Target, a Cellulomonas transferase or one domain of it: MRACAVQIESVDGAVRRYRRHPNGGGLVEVTATVAESATVHESAYVESGSVLGDGTHVGPGCWIESGARIGTDVTVGQNAHLGSGSRIGDGARIGANARLGTSVVVAAGARVAIDARVADRGVVLDRRRARSSDFQTAA

Starting design, an 86-residue minibinder: QEKVELKLGAEKVELTWGGETTEIAPEDVEVLQPFPDGEALLDIRDGPIIKRMVLQQEKPSPPRTFTPKDIRALPETETFRFRLIR

Co-folded model of the target and the binder:
């Protein structure tokens, strides 16, 4: 039998249900999809509709807002705040205290610096991969 | 829009919102979780349900999480001023 859901009521009266993720104990809203192999720290939150892939680690104090799509083997540093609808590619690294706005795209393998602020709809590229794609064949 | 004031003390917590002040036991403050961007989550237990306010700090500061354990360890009352986001 599953553990009882934690109920959280917003100021507008909406009630959402959360369950503790087995790996790490973080609060995961019941419509989110979090891989069993992903680790979500007990002080972190994963909101409605978000998806977290295999092997991803979410550190203490993180807030993953609704509809985020986080790939496999992503590391999210402590206290990061990822805005609604953001997409984080496989193997990306989100630095501690980073703030990603709504609908941000972080490419696979890309790194968001500690304390970074990425505006709504911003794009963070993997610098090594971006430089490779710019390479001229005559080189 | 609406102002929210929170006074955290080891013996009691006071929440002022809408002109009313409510006394809250420290163990009922599940968490005050500020973020570096100045937003904060305030989760307060009310029986079987947790009530959440999403707040904007009036003066951003380095994030400092408070759980009931942290509150009970405070040497003096700390006052926090926010505006309600949702």
């Amino acid at each position: 039998m599953r553990a009882c859901a934690v109920q959280i009521e917003s100021v507008d009266g909406a009630v959402r249900r959360y369950r503790r993720h087995p790996n790490g104990g973080g609060l995961v809203e019941v419509t989110a999809t979090v891989a069993e192999s992903a680790t979500v720290h007990e002080s972190a939150y994963v909101e409605s509709g978000s998806v977290l892939g295999d092997g991803t680690h979410v550190g203490p104090g993180c807030w993953i807002e609704s509809g985020a799509r986080i790939g496999t083997d992503v590391t999210v540093g402590q206290n990061a705040h990822l805005g609604s609808g953001s997409r984080i590619g496989d193997g990306a690294r989100i630095g501690a205290n980073a703030r990603l706005g709504t609908s941000v795209v972080v490419a696979a393998g890309a790194r968001v610096a500690i304390d970074a602020r990425v505006a709504d709809r911003g794009v963070v590229l993997d610098r090594r991969r971006a430089r490779s794609s710019d390479f001229q064949t005559a080189a | 829009q609406e102002k929210v004031e929170l006074k955290l003390g080891a013996e009691k917590v006071e929440l002022t919102w809408g002109g009313e002040t409510t006394e809250i036991a420290p163990e009922d403050v599940e968490v005050l979780q500020p973020f570096p961007d100045g937003e904060a989550l305030l989760d307060i237990r009310d029986g079987p349900i947790i009530k959440r306010m999403v707040l904007q700090q009036e003066k951003p500061s380095p994030p400092r999480t408070f759980t009931p354990k942290d509150i009970r360890a405070l040497p003096e009352t700390e006052t926090f001023r926010f505006r309600l986001i949702r």

The site is built largely from the target's strands and the loops between them. Along one edge, the binder's I50 and R52 form backbone hydrogen bonds with target Q7 and E9, as paired strands do. Binder F35, L41 and V54 rest on target W63, and L41 also meets the ring of target Y45. The loop carrying binder P36 and D37 reaches a more polar patch, made of target H81, N97, R99 and R117.

All structures and binding effects described here are computed predictions, and none has been measured.

## Round 1

With I50->T and L84->F, the binder is predicted to bind much more weakly than the starting design, the first baseline. T50 keeps the backbone hydrogen bonds to target Q7 and E9 and still lies against I8, while F84 meets target V11 as leucine does. Binder M53 leaves V11 and binder Q33 gains contact with target G61, but these shifts hardly explain so large a drop.

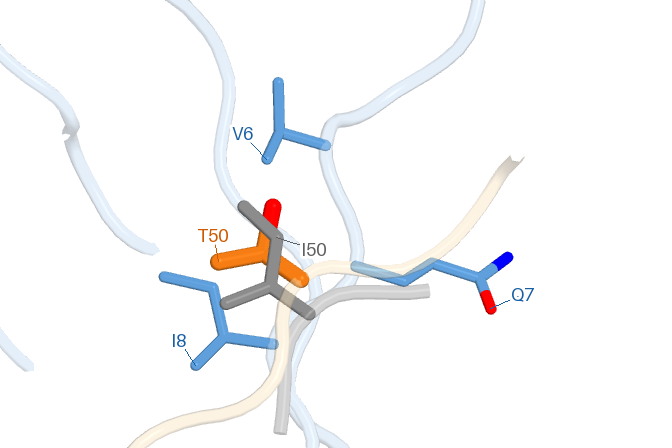
I50->T beside target V6, Q7 and I8, with the old side chain in gray, the new one in orange and target residues in blue. In every panel, a dashed line is a polar contact in that particular model; the text goes by what most predictions agree on, which may be fewer bonds.

## Round 2

The calculation strongly disfavors D43->A with R86->L. Alanine cannot make the hydrogen bond from binder D43 to target Y45. Leucine gives up the salt bridge from binder R86 to target E65 and only grazes target V11 and D12. Either lost polar contact could be responsible.

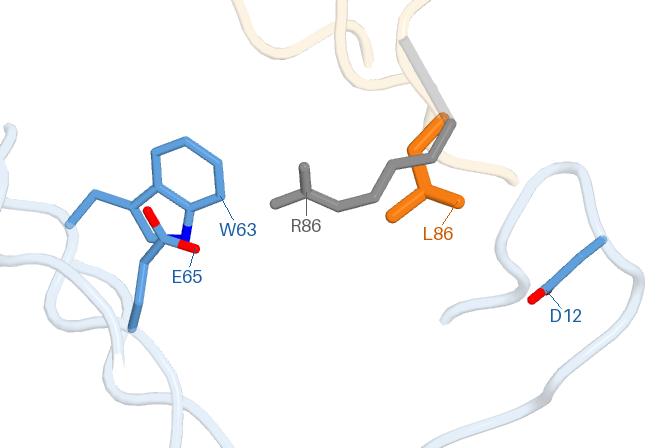
R86->L with target D12, W63 and E65.

## Round 3

W17->R is predicted to bind better and becomes the baseline. The tryptophan, on a binder strand, lies against target V11, whereas the arginine has no lasting contact with the target. Meanwhile, the hydrogen bond to target H81 passes from binder D37 to E39. The tryptophan's packing appears dispensable, though the contacts leave the gain unexplained.

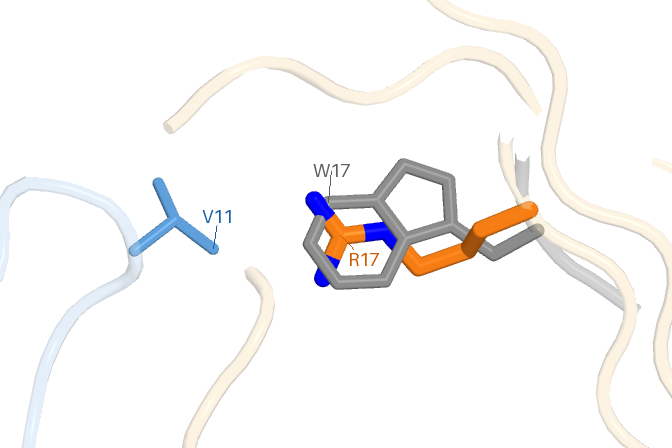
W17->R near target V11.

## Round 4

Together, E39->Q and K51->E are predicted to bind worse than the baseline. Glutamine loses the hydrogen bond to target H81 and the salt bridge to R99, although binder D37 takes over at H81. E51 still lies against target E9 but now brings a negative charge next to another, a plausible cost. Binder I49 also slips away from target E9 and V15.

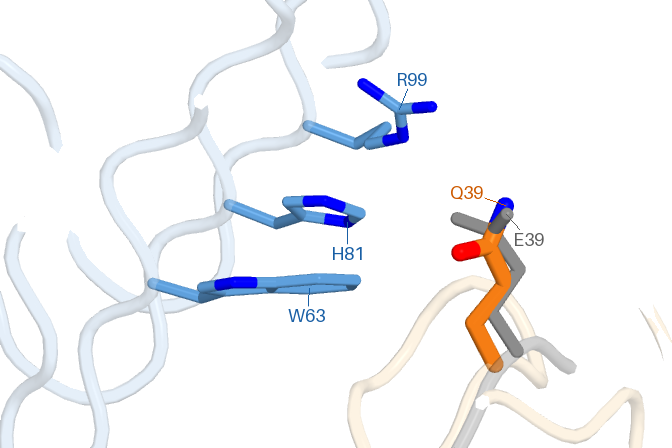
E39->Q among target W63, H81 and R99.

## Round 5

The pair P36->D and E39->K is predicted to bind far more weakly. In the binder's loop, proline's packing against target N97 gives way to a backbone hydrogen bond with R99. K39 keeps neither of glutamate's links to target H81 and R99. Position 36 may need a nonpolar side chain, but this round cannot separate the two substitutions.

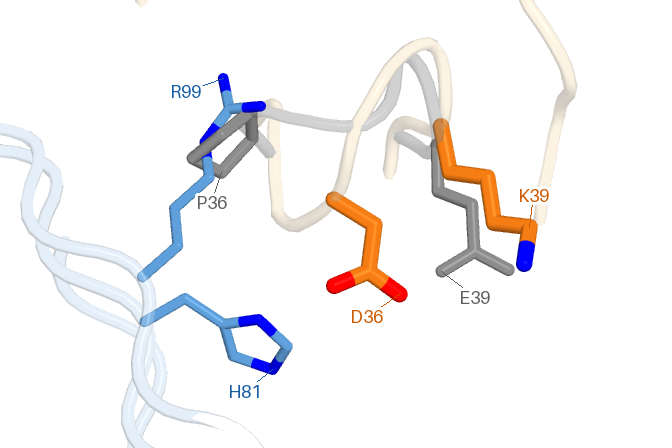
P36->D and E39->K near target H81 and R99, with the old binder laid onto the new pose.

## Round 6

F35->L combined with L84->I is heavily disfavored by the calculation. Both new side chains keep their partners, target W63 for L35 and target V11 for I84, while binder E39 loses its hydrogen bond to target H81. Leucine may cover the tryptophan less well than an aromatic ring does, though the contacts do not establish this.

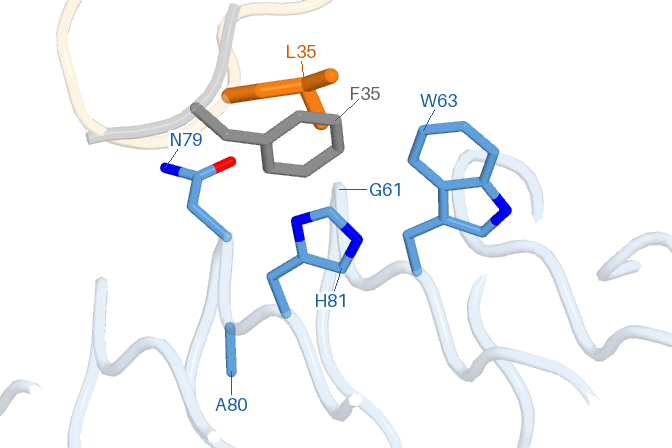
F35->L with target G61, W63, N79, A80 and H81.

## Round 7

On its own, L41->D is predicted to bind far worse. The leucine extends from a binder strand onto target Y45 and W63, and with aspartate the complex can no longer be modelled with confidence. A short, charged side chain is probably a poor match for these rings, since it offers little nonpolar surface and is costly to remove from water.

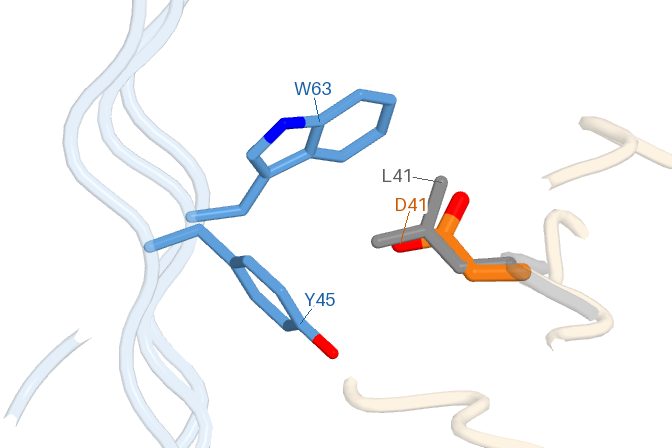
L41->D beside target Y45 and W63, with the variant laid onto the earlier design's pose.

## Round 8

The calculation favors E39->K with D43->N, and both join R17 in the baseline. N43 preserves the hydrogen bond to target Y45 without aspartate's charge. K39 gives up glutamate's bonds to target H81 and R99, only brushing W63 and H81, but binder D37 regains H81. New hydrogen bonds also link binder Q33 to the backbone of target G61, and the backbone of binder P36 to target R99.

Neither substitution can be credited alone. Since K39 is tolerated here, the drop in round 5 more likely reflects P36->D or that particular combination.

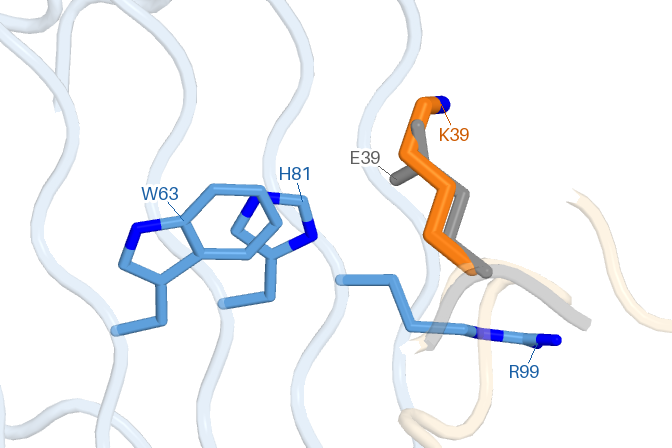
E39->K among target W63, H81 and R99.

## Round 9

Predicted binding is much weaker with E30->P. The glutamate, on a binder strand, hydrogen-bonds to target Y45, and proline makes no stable contact in its place. Losing that polar side chain is a likely cause, and proline, which lacks a backbone NH, may also disturb the strand.

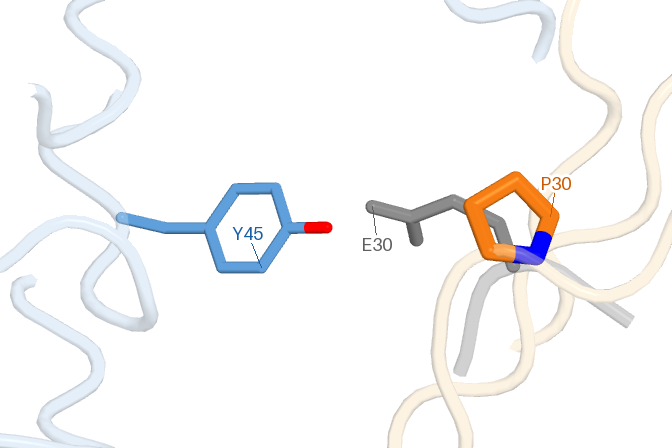
E30->P near target Y45.

## Round 10

A binder carrying D37->S and L41->A is predicted to bind much worse. Serine stays against target R99 but loses the hydrogen bond to H81. Alanine is too short to reach target Y45 and W63, and binder R52 loses its salt bridge to target E47. The result fits a need for nonpolar bulk at position 41, although S37 may contribute.

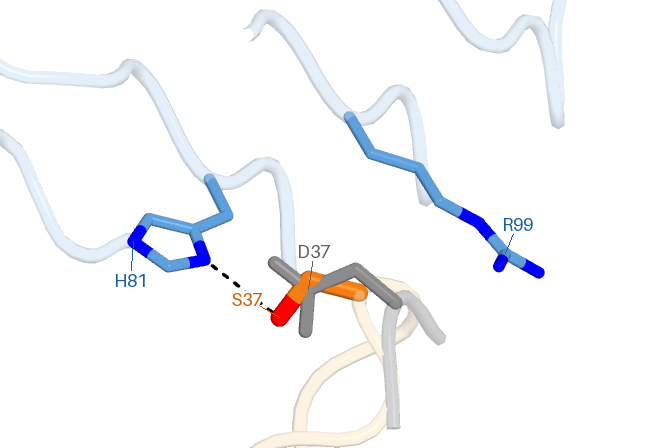
D37->S with target H81 and R99.

## Round 11

E30->I and D37->N together are strongly disfavored by the calculation. N37 retains the hydrogen bond to target H81 and the contact with R99, but has no negative charge to complement that arginine. I30 drops the hydrogen bond to target Y45, and binder F35 moves off target H81. Isoleucine suits strands, so lost polarity is a likelier cost at position 30 than backbone strain.

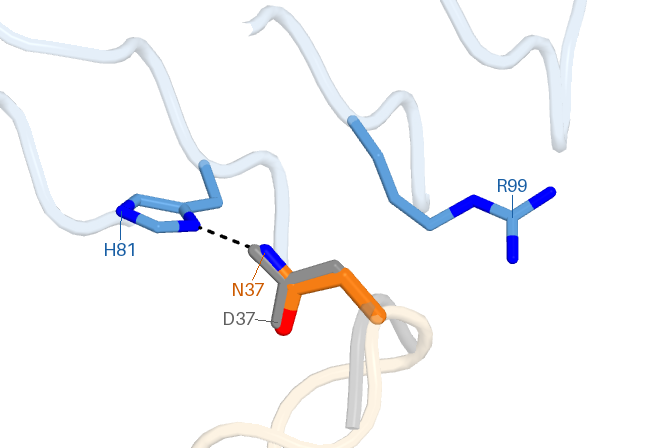
D37->N with target H81 and R99.

## Round 12

Introducing P48->S and K51->N gives far weaker predicted binding, and no reliable arrangement of the complex emerges. In the baseline, the loop residue P48 only skims target Q7, while K51 lies along target E9. Both flank the strand pairing, so a looser loop or the loss of a long, positive side chain might unsettle it.

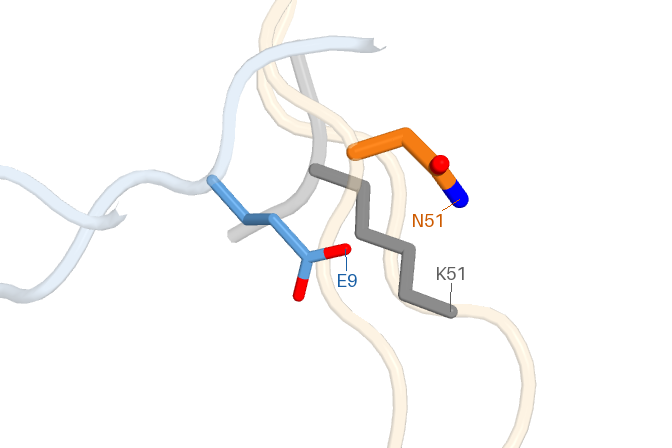
K51->N beside target E9, with the variant laid onto the earlier design's pose.

## Round 13

The single substitution R52->Y is predicted to bind far worse, again leaving the binder's placement uncertain. Arginine does three jobs here: its backbone pairs with target E9, its side chain lies against I8, and its charged tip forms a salt bridge with E47. Tyrosine cannot supply the charge, and its rigid ring may fit this space poorly.

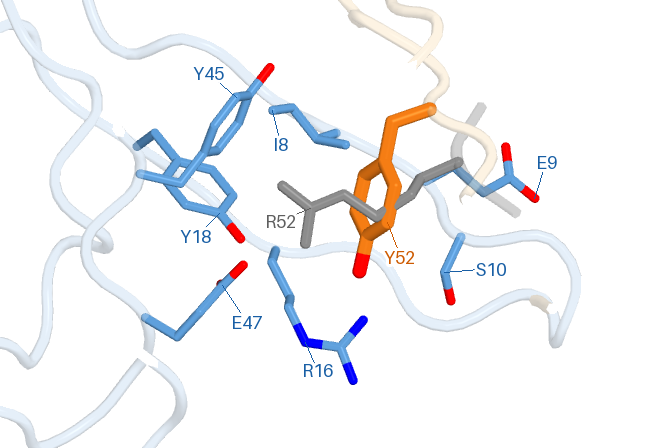
R52->Y with target I8, E9, Y45 and E47 among the surrounding residues.

## Round 14

L41->K with P48->D is disfavored by a wide margin in the calculation. Lysine still reaches target W63 but loses Y45, and D48, like proline, scarcely meets target Q7. Binder P36 and D37 also lose their hydrogen bonds to target R99 and H81. None of the three replacements tried at position 41 shows leucine's contact with both rings, though D48 may share the cost here.

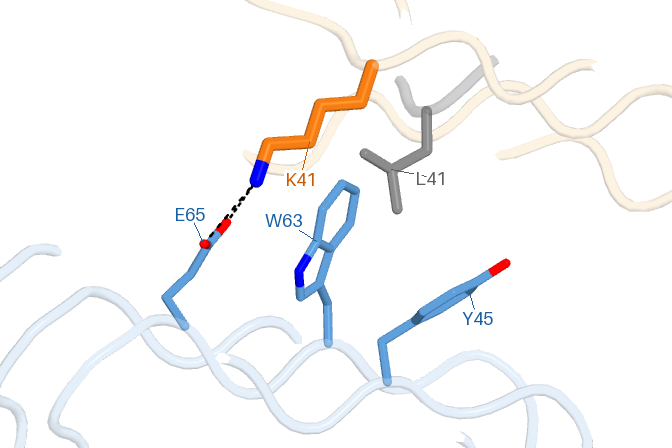
L41->K with target Y45, W63 and E65.

## Round 15

The combination of E30->V and R86->F is predicted to bind much more weakly. Valine loses the hydrogen bond to target Y45, and phenylalanine trades the salt bridge with target E65 for a glancing contact with V11. As in earlier rounds at both positions, a nonpolar replacement removes a polar link and finds little packing in return.

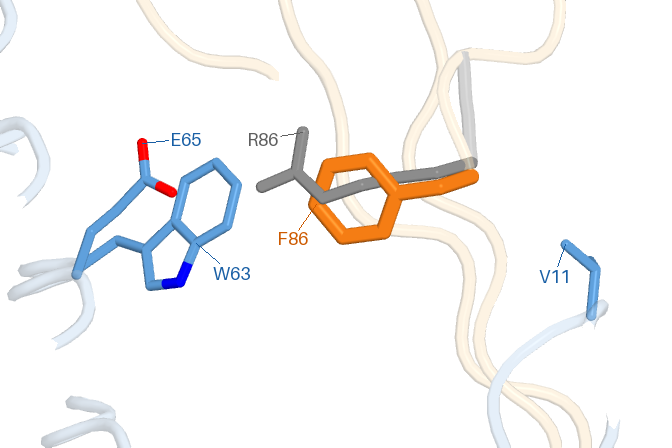
R86->F near target V11, W63 and E65.

## Round 16

With P34->L and P36->L, the binder is predicted to bind more tightly, and both substitutions are kept. Neither residue at position 34 holds a contact with the target. L36 leaves target N97 and lies against R99, D115 and R117, while its backbone hydrogen bond moves from R99 to R117. Leucine plausibly suits the nonpolar stems of these arginines.

Binder E30 gains a salt bridge to target R20, V31 settles on target Y45, and Q33 bonds to the backbone of target S43, although D37 loses its bond to target H81. Removing either proline could allow this adjustment.

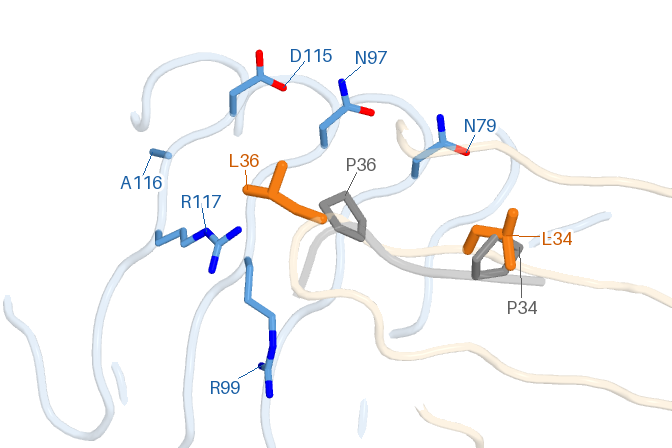
P36->L and P34->L with target N79, N97, R99, D115, A116 and R117.

## What the target wants

The best design overall carries W17->R, P34->L, P36->L, E39->K and D43->N. It is predicted to bind far better than the starting design, with a confidently modelled interface.

Final design: QEKVELKLGAEKVELTRGGETTEIAPEDVEVLQLFLDGKALLNIRDGPIIKRMVLQQEKPSPPRTFTPKDIRALPETETFRFRLIR

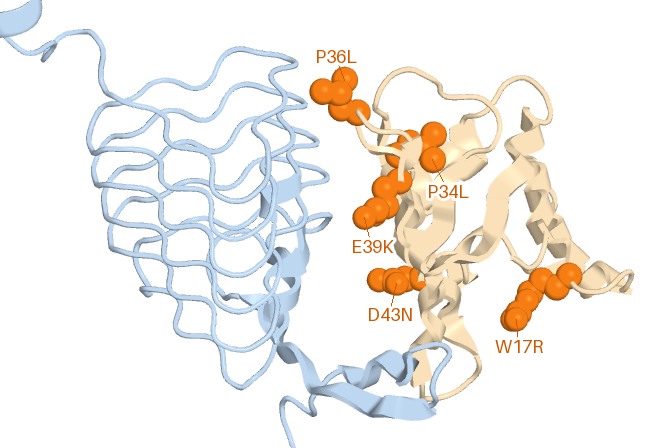
The whole final complex, with the target in pale blue, the binder in pale orange and side chains that differ from the start as orange spheres.

The predictions favor a binder strand that pairs with target Q7 and E9 through I50 and R52, with arginine at 52 also reaching target E47. They favor nonpolar cover for target W63 from binder F35, L41 and V54, and a polar side chain such as glutamate at 30, facing target Y45 and R20. Single substitutions support the choices at 30, 41 and 52 most directly.

Paired substitutions give more tentative support to a hydrogen-bonding residue at 43 for target Y45, leucine at 36 and aspartate at 37 near target R99, lysine at 51 beside target E9, and arginine at 86 for target E65. Position 17 needs no tryptophan, and position 39 need not be acidic.

The calculation argues against small or charged residues at 41, an acid at 36 or 51, tyrosine at 52, and nonpolar replacements at 30 or 86. Even conservative changes among binder F35, I50 and L84 are disfavored in the pairs tried, despite keeping their main contacts.